Q: The target is VCM66_2399, a UPF0149 protein from Vibrio cholerae serotype O1.

Its sequence is: MSKNRLPAYPALANELRSASLGINPAELQGLLTGMLSGGLSLNDKSWQALVFDYTNDGMGWPIGALASAEQILLAMSAQLVDTDFELSLLLPEGEGEEALFELADAVAEWINHFISGLGLSGANLKHASVEAKEALEDLEEMSKLGIDEEDDLAEQAELLEQVIEHIKACVLVLHAEFGVKPEQDTKPTVH

The starting minibinder, 65 residues long, is: SPREGLSEIAFRVATRTADRMADEDPIARRIREAFARATPGDTALVPDALKPLTEYILRSLKASR

In silico complex, binder last:
């Protein structure tokens, strides 16, 4: 398997649950992607402490679950700089009404954890571009989403697909603003 | 926080961003025309509101890279 592939959602969900970590795959990917977009560097293992603090009261993760988190981190790092702008989100799969509600909940929590990760990496919005501020505003609005049982479910499913694509665009804007670029990873910086 | 409907969220996101685009921007015009027959309380017919905005953002990112 390429190290740039994401884990399968059901297998990762079972692994995280078995380890009692209190985070699902959508939430985990959102958090890690937010940290990358906010400027997290992969030059050391500092990202692990942030994950431990957020999820396990500072205690470490079992080796298998930690390896899955690293796999996600590396895949997202590659996708965020890919010129094709093809981000893949870890979201629950399935068909039907119950699956739509589960998907909508996962999308909202993906965004919430992304915003948390962005903050943990120290992204500074004070001097951010208009585009970055608008991307974050869009994410904050979309994090409130829910399915209304009284409205057409097929229409809501189609709109949710559009929301997912818009989330990806907003993430790319924020990563372009605050993320570590490939050139930055190879050059020393004076602080 | 209470959840809100997808149509209401899409309406607010698309119209807020379109208001900030140039008046002659073809994408901003498409978004405004998509909402021309809608009212704030009837957003069920705005399934394509976000697609033009998303395309605009991605196009702008590609041009800056």
């Amino acid at each position: 398997m390429s190290k740039n592939r994401l884990p399968a959602y059901p297998a990762l969900a079972n692994e995280l649950r078995s380890a009692s970590l209190g985070i699902n795959p959508a939430e985990l990917q959102g958090l890690l992607t937010g940290m990358l977009s906010g400027g997290l560097s992969l030059n050391d293992k500092s990202w692990q402490a942030l994950v431990f603090d957020y999820t396990n009261d500072g205690m470490g993760w079992p080796i298998g679950a930690l390896a899955s988190a690293e796999q996600i981190l590396l895949a997202m790092s590659a996708q965020l700089v890919d010129t094709d702008f093809e981000l893949s989100l870890l979201l629950p799969e399935g068909e039907g009404e119950e699956a739509l509600f589960e998907l909508a909940d996962a999308v909202a929590e993906w965004i919430n954890h992304f915003i948390s990760g962005l903050g943990l990496s120290g992204a500074n919005l004070k001097h951010a571009s208009v585009e970055a501020k608008e991307a974050l505003e869009d994410l904050e609005e979309m994090s409130k989403l829910g399915i209304d049982e009284e409205d057409d479910l097929a229409e809501q499913a189609e709109l949710l697909e559009q929301v997912i694509e818009h989330i990806k665009a907003c993430v790319l804007v924020l990563h372009a603003e605050f993320g570590v670029k490939p050139e930055q990873d190879t050059k020393p910086t004076v602080h | 926080s209470p959840r809100e409907g997808l149509s209401e969220i899409a309406f607010r996101v698309a119209t807020r961003t379109a208001d900030r685009m140039a008046d002659e921007d073809p994408i901003a015009r498409r978004i405004r025309e998509a909402f021309a027959r809608a009212t704030p309380g009837d957003t069920a017919l705005v399934p394509d509101a976000l697609k033009p905005l998303t395309e605009y953002i991605l196009r702008s990112l590609k041009a800056s890279r």

What is the site like?

A: It is mostly helical, mixing acidic and hydrophobic side chains. The binder's first helix lies against target residues including Asp138, Glu141 and Leu159, while its third runs past Gln162, His166 and Phe85. All structures and outcomes here are computed rather than measured, so real binding may differ.

Q: The starting design is the current lead. Binder Leu50 touches target Gln162, Val163 and His166, and binder Leu61 touches Phe85, Leu172 and Val173. Which way does predicted binding move with p.Leu50Ala and p.Leu61Phe?

A: Downward. Ala50 keeps only target Gln162, while Phe61 trades Val173 for Ala176. Lost packing at position 50 is a plausible cause, though either replacement could be responsible.

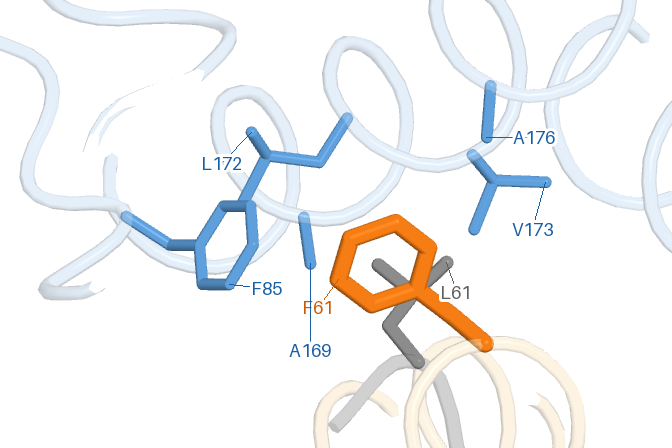
The p.Leu61Phe replacement near target Phe85, Leu172, Val173 and Ala176, with the old side chain gray, the new one orange and target residues blue. Here and below, any dashes link polar atoms that lie close in one sampled model; the description keeps to bonds found in a majority of the models.

Q: Binder Glu4, in a loop, sits near the like-charged target Glu141 and makes backbone hydrogen bonds with Lys144 and Gly146. Binder Ala44 grazes target Glu155. Are p.Glu4Arg and p.Ala44Glu predicted to favour binding or disfavour it?

A: Neither, it seems, so the lead stays. Arg4 keeps the backbone bonds and pairs with target Glu141, but lies near the positive Lys144, while Glu44 approaches the negative Glu155. These effects may cancel.

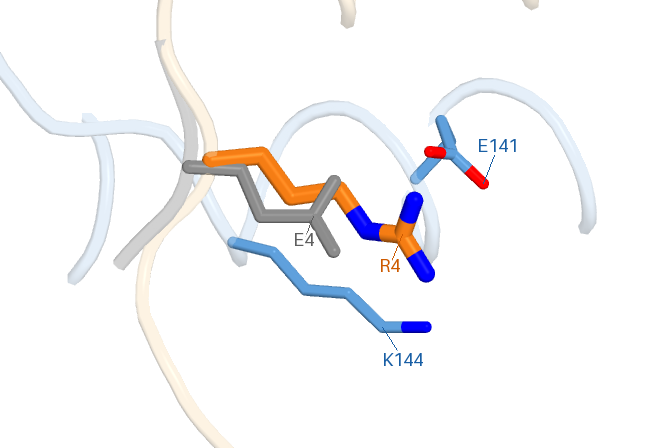
The p.Glu4Arg replacement beside target Glu141 and Lys144.

Q: In the first helix, binder Leu6 nestles among target Leu145, Gln156, Leu159 and Leu160, while Leu61 meets the target's Phe85 patch. How do the predictions judge p.Leu6Tyr with p.Leu61Ile?

A: The pair strongly disfavours predicted binding. This candidate has no reliable placement, so there are no contacts to interpret. Tyrosine may be too bulky, but Ile61 could contribute.

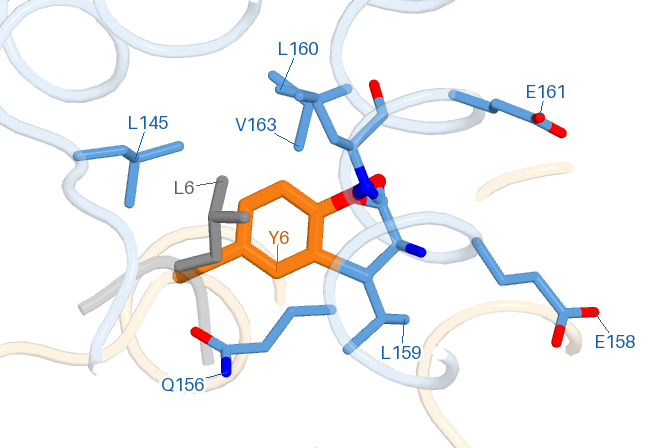
The p.Leu6Tyr replacement among target Leu145, Gln156, Leu159 and Leu160.

Q: In the third helix, binder Leu45 has no consistent partner and Asp48 only brushes target Gln162. What do p.Leu45Arg and p.Asp48Thr do to the modelled strength of the complex?

A: Nothing notable. Arg45 finds no partner either, and Thr48 remains marginal, suggesting that both positions are peripheral.

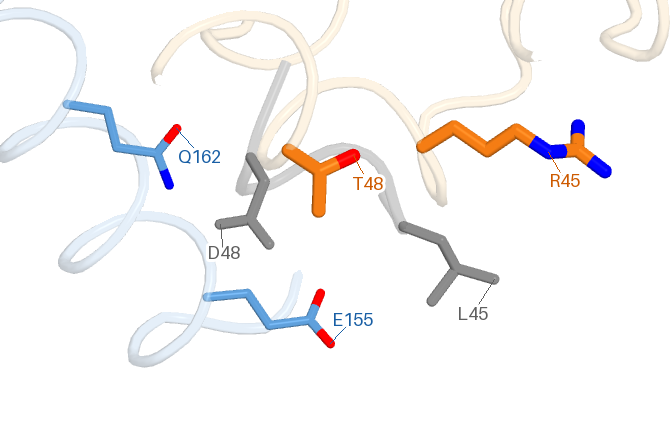
The p.Asp48Thr and p.Leu45Arg replacements with target Glu155 and Gln162.

Q: Binder Pro2, in the opening loop, hardly reaches target Lys144. Where does computed binding go with p.Pro2Asp?

A: Nowhere; it stays flat. Asp2 makes no lasting contact. Neighbouring Arg3 exchanges several contacts for salt bridges with target Asp148 and Glu150, apparently an even trade.

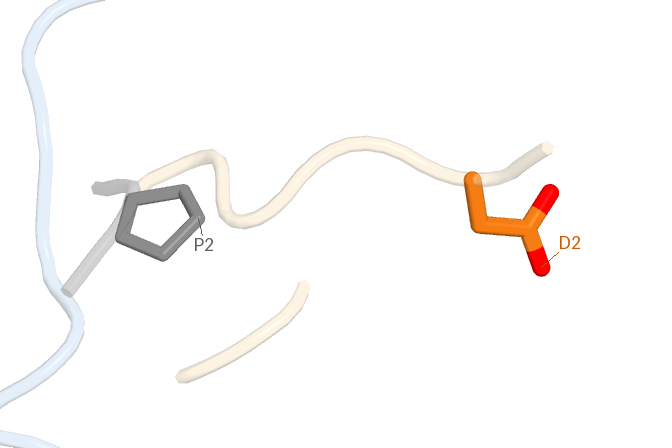
The p.Pro2Asp replacement, with the old binder laid onto the new pose and no target residue close enough to draw.

Q: Binder Arg12, in the first helix, forms a salt bridge with target Glu141 but sits near Lys144. Is p.Arg12Ser expected to help or hinder binding?

A: Neither, apparently. Ser12 hydrogen-bonds to target Glu141, and relief of the repulsion from Lys144 may offset the lost bridge.

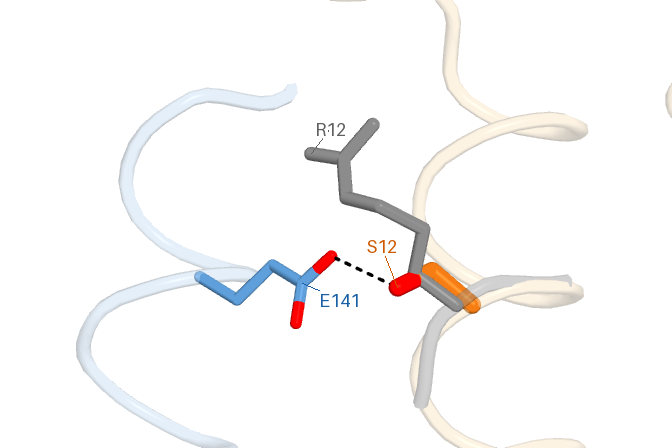
The p.Arg12Ser replacement beside target Glu141.

Q: Binder Arg3 pairs with target Glu109, hydrogen-bonds to the Ser143 backbone and rests against Leu145 and Gly146. Comment on whether p.Arg3Tyr favours predicted binding.

A: It slightly disfavours it. Tyr3 has no stable partner, and binder Glu4 loses its backbone bonds to the target, so arginine may help position this loop.

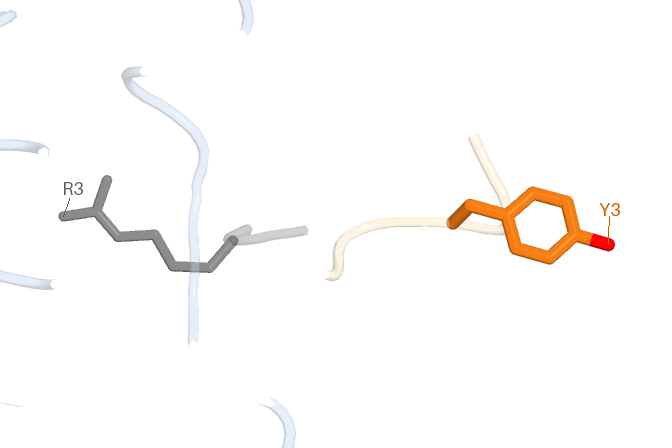
The p.Arg3Tyr replacement, with the old binder overlaid on the new pose and no target residue within drawing range.

Q: Binder Leu6 occupies the patch around target Leu159, and binder Ile9, a turn along, touches Glu141, Met142, Lys144 and Leu145. What do p.Leu6Met and p.Ile9His do to the complex's predicted strength?

A: They weaken it greatly, leaving no dependable binding geometry. A flexible methionine and a polar ring may disrupt the hydrophobic face, but their effects cannot be separated.

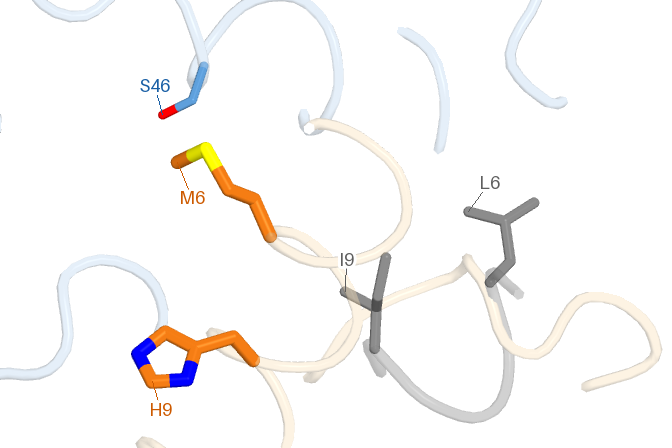
The p.Leu6Met and p.Ile9His replacements with target Ser46, the old binder superimposed on the new pose.

Q: Binder Ala44, early in the third helix, just reaches target Glu155. Which direction does modelled binding take with p.Ala44Lys?

A: It stays level, and the starting design remains the current lead. Lys44 gains a salt bridge with target Asp151, but such a pair at the rim may add little because water competes for both charges.

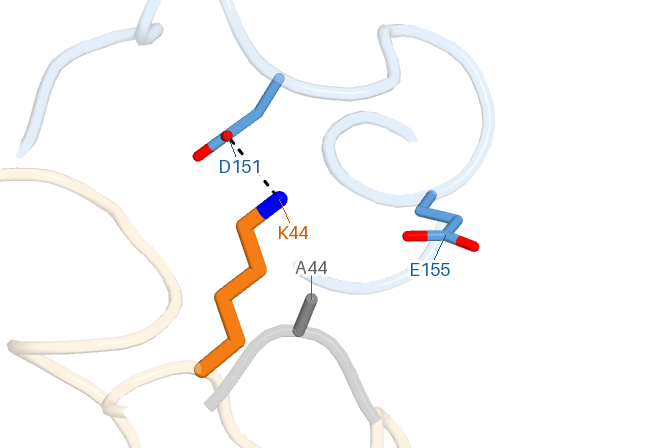
The p.Ala44Lys replacement near target Asp151 and Glu155.

Q: Binder Val13, in the first helix, touches target Asp138 and Glu141, and binder Glu4 also lies near Glu141. Do p.Glu4Arg and p.Val13Ile favour or disfavour predicted binding?

A: They favour it slightly, and both enter the current lead. Ile13 touches target Asp138 and now reaches Met142 and His166. Arg4 keeps the backbone bonds and removes the repulsion from target Glu141, though it is near Lys144. Isoleucine's extra carbon may improve the fit, but no candidate isolates it.

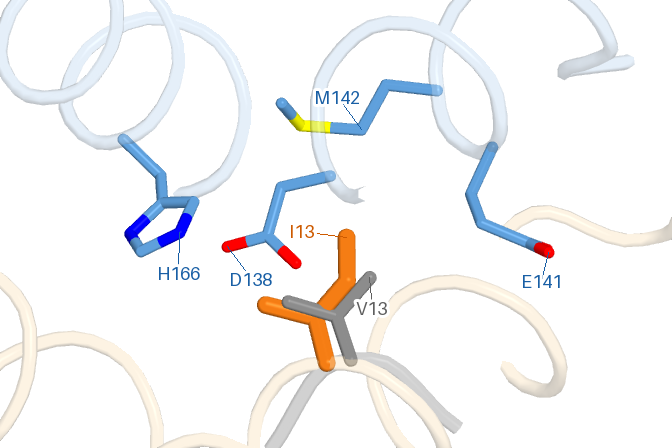
The p.Val13Ile replacement among target Asp138, Glu141, Met142 and His166.

Q: Binder Leu6 now touches target Leu145, Ile147, Gln156, Leu159, Leu160 and Val163, with a backbone bond to Gly146. Binder Ile9 meets target Glu141, Met142 and Leu145. What is the verdict on p.Leu6Tyr with p.Ile9Arg?

A: They heavily disfavour computed binding, and the binder cannot be placed with confidence. Bulk and charge probably suit this hydrophobic patch poorly, though the blame cannot be divided.

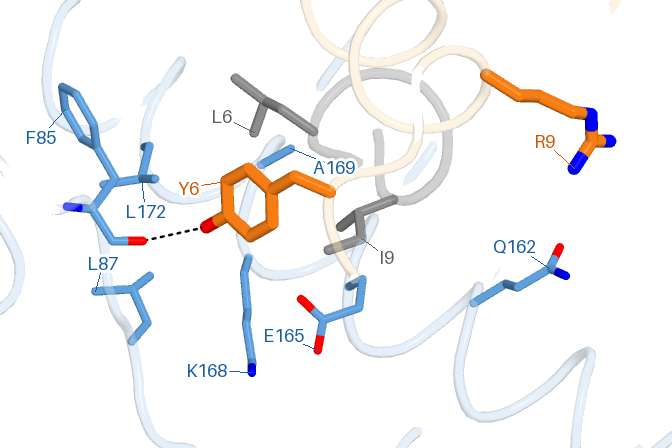
The p.Leu6Tyr and p.Ile9Arg replacements with target Phe85, Gln162, Glu165 and Leu172, the old binder laid onto the new pose.

Q: Binder Arg12 pairs with target Glu141, and Lys62, late in the third helix, leans on target Phe85. What do p.Arg12Ser and p.Lys62Ala do to the expected strength of the complex?

A: They probably weaken it. Ser12 hydrogen-bonds to Glu141 and Ala62 still touches Phe85, but binder Ile13 loses target His166 and binder Leu61 loses Val173. Ser12 alone is neutral in the starting design, which hints at a cost from shortening Lys62, although the background differs.

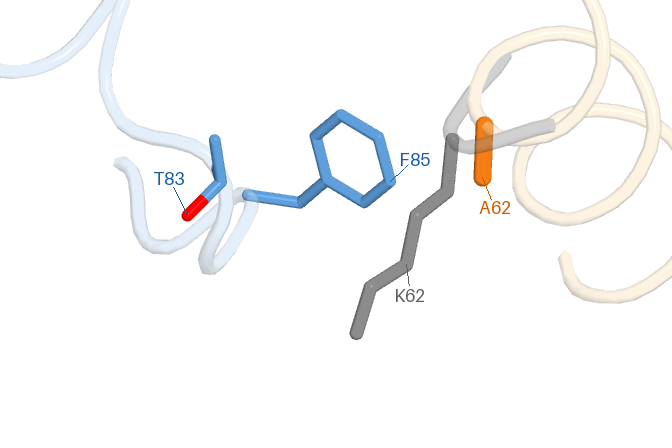
The p.Lys62Ala replacement near target Thr83 and Phe85.

Q: Binder Pro47 and Lys51, in the third helix, only skim target Gln162. Which way does predicted binding move with p.Pro47Arg and p.Lys51Arg?

A: Upward, and both are carried forward. Arg47 lies along target Glu158, Leu159 and Gln162, forming a salt bridge with Glu158, while Arg51 rests on Gln162. Binder Thr54 also gains a hydrogen bond to Gln162. Long, positive side chains plausibly suit this acidic stretch, and removing proline may help the helix, but the credit belongs to the pair.

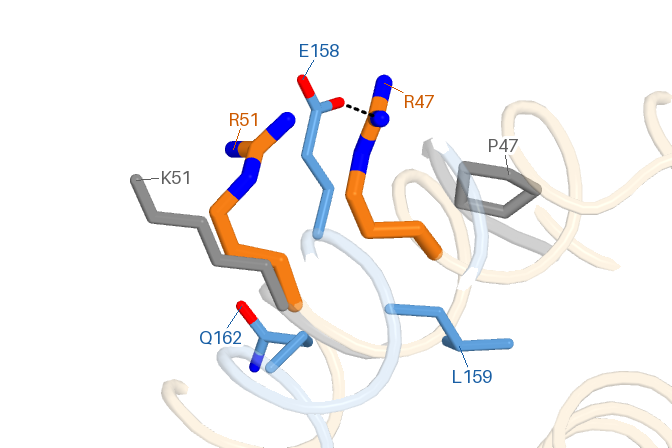
The p.Pro47Arg and p.Lys51Arg replacements against target Glu158, Leu159 and Gln162.

Q: Further along that helix, binder Ile57 lightly contacts target His166, Ala169 and Val173. Does p.Ile57His favour modelled binding or disfavour it?

A: It disfavours it. His57 touches target Glu134 and His166 and hydrogen-bonds to Asp138, but binder Arg20 loses its salt bridge with Glu134. The new bond may not repay that loss and the cost of partly burying a polar ring.

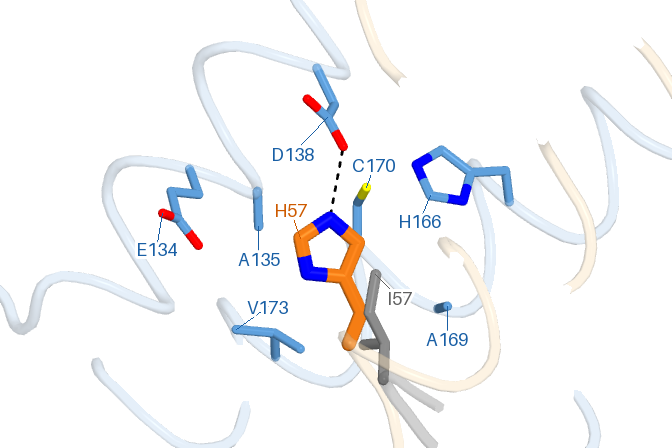
The p.Ile57His replacement among target Glu134, Asp138, His166 and Ala169.

Q: Binder Thr54 hydrogen-bonds to target Gln162 and His166 and sits against Glu165. Comment on how p.Thr54Arg bears on binding.

A: It is predicted to disfavour binding. Arg54 forms a salt bridge with target Glu165 but gives up threonine's hydrogen bonds and packing. A compact polar residue seems to fit better.

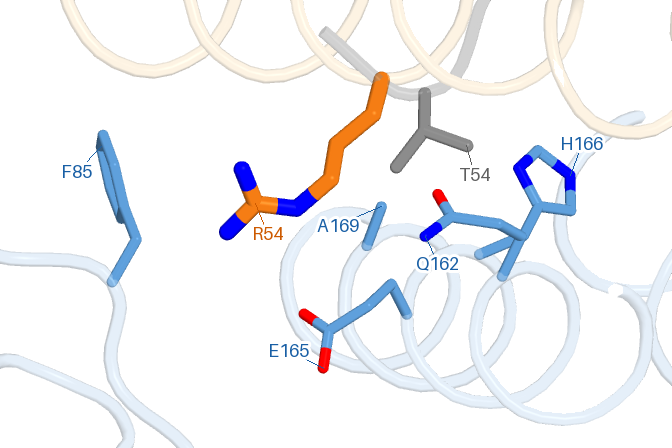
The p.Thr54Arg replacement near target Gln162, Glu165 and His166.

Q: Binder Ala10, in the first helix, grazes target Leu159, while Leu50 covers target Gln162, Val163 and His166. What do p.Ala10Leu and p.Leu50Met do to the complex's computed strength?

A: Nothing appreciable. Leu10 reaches target Gln162 and Val163, but Met50 lets go of Val163, and binder Arg47 loses packing against Glu158 and Leu159. The contact seems merely redistributed.

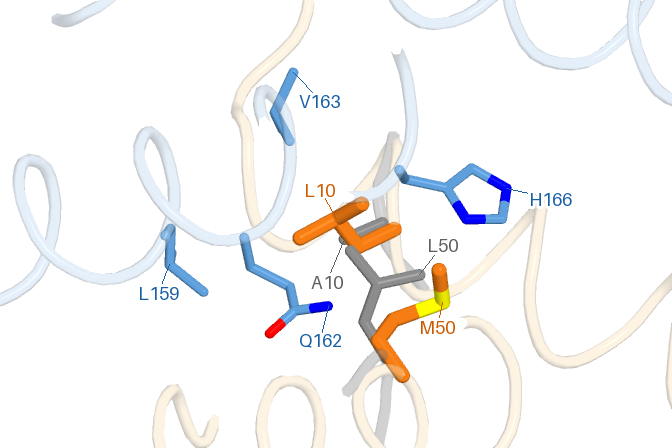
The p.Leu50Met and p.Ala10Leu replacements with target Leu159, Gln162, Val163 and His166.

Q: The current lead therefore keeps Leu50 and its contacts, and its Ser60 has no regular partner. Where does predicted binding go with p.Leu50Met and p.Ser60Arg?

A: It stays flat. Met50 retains only target His166, while Arg60 gains a salt bridge with target Glu131. The two may offset each other, or both may matter little.

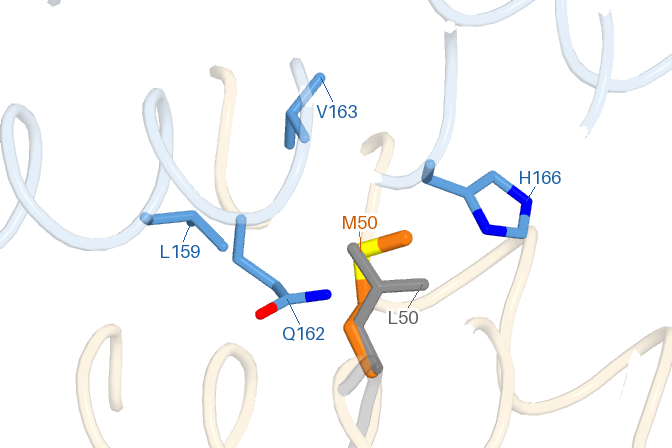
The p.Leu50Met replacement beside target Leu159, Gln162, Val163 and His166.

Q: Binder Leu58, in the third helix, rests against target Phe85 and Ala169. Is p.Leu58Phe expected to favour or disfavour binding?

A: Neither, it seems, so leucine stays. Phe58 keeps those partners and adds target Leu172. There appears to be room for a ring, but little reward.

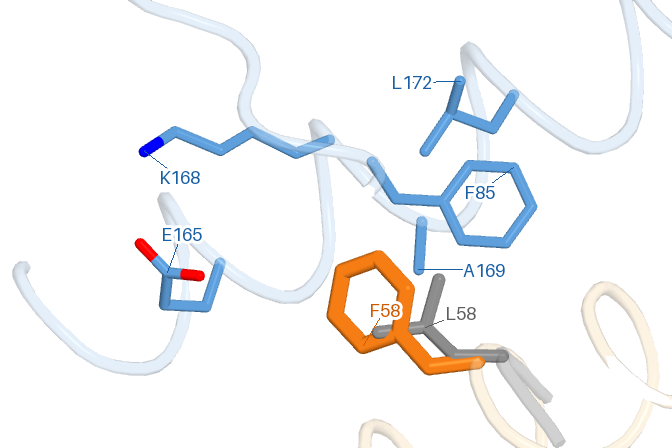
The p.Leu58Phe replacement near target Phe85, Ala169 and Leu172.

Q: In the current lead, Leu6 contacts target Leu145, Ile147, Gln156, Leu159 and Leu160. How do the predictions judge p.Leu6Ile?

A: It favours predicted binding and is kept. Ile6 retains target Gln156, Leu159 and Leu160, exchanges Leu145 and Ile147 for Val163, and makes a backbone hydrogen bond with Gly146. Isoleucine matches leucine in size but branches nearer the backbone, which may seat the helix more snugly.

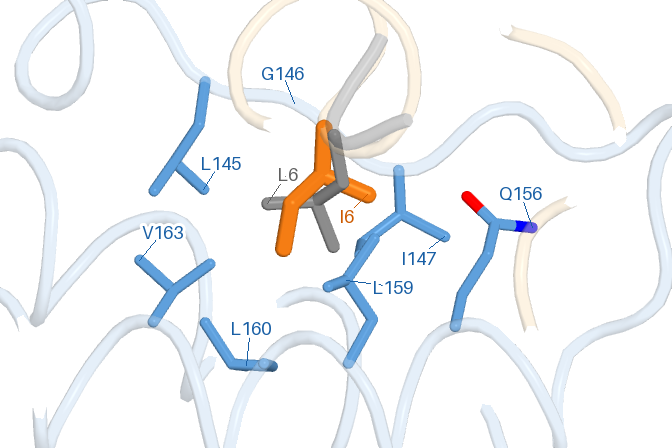
The p.Leu6Ile replacement among target Gly146, Gln156, Leu159, Leu160 and Val163.

Q: Which candidate is best overall?

A: That last one, combining p.Glu4Arg, p.Leu6Ile, p.Val13Ile, p.Pro47Arg and p.Lys51Arg. It is predicted to bind far better than the starting design, with a confidently modelled interface.

Its sequence is: SPRRGISEIAFRIATRTADRMADEDPIARRIREAFARATPGDTALVRDALRPLTEYILRSLKASR

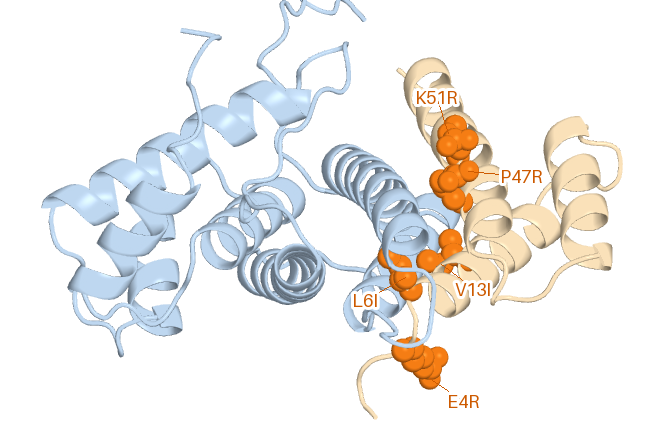
The whole final complex, with the target pale blue, the binder pale orange and side chains that differ from the start as orange spheres.

Q: What does this target want from a binder?

A: On the first helix, the predictions favour branched aliphatic side chains: Ile6 against target Leu159, Leu160 and Val163, with Ile9 and Ile13 around Met142. Binder Arg16 faces target Glu137 and Asp138, and the opening loop bonds to the target backbone from Lys144 to Gly146.

On the third helix, they favour Arg47 and Arg51 together near target Glu158 and Gln162, and a small hydrogen-bonding Thr54 at His166. Hydrophobic residues at binder positions 50, 58 and 61 cover the surface from target Val163 to Phe85.

They argue against tyrosine at binder position 3, arginine at 54 and histidine at 57. The largest predicted losses come from paired replacements that put tyrosine or methionine at 6, alongside a polar or charged residue at 9 or isoleucine at 61. Extra salt bridges at the rim bring little predicted gain, so charge seems most useful where it also preserves or adds packing.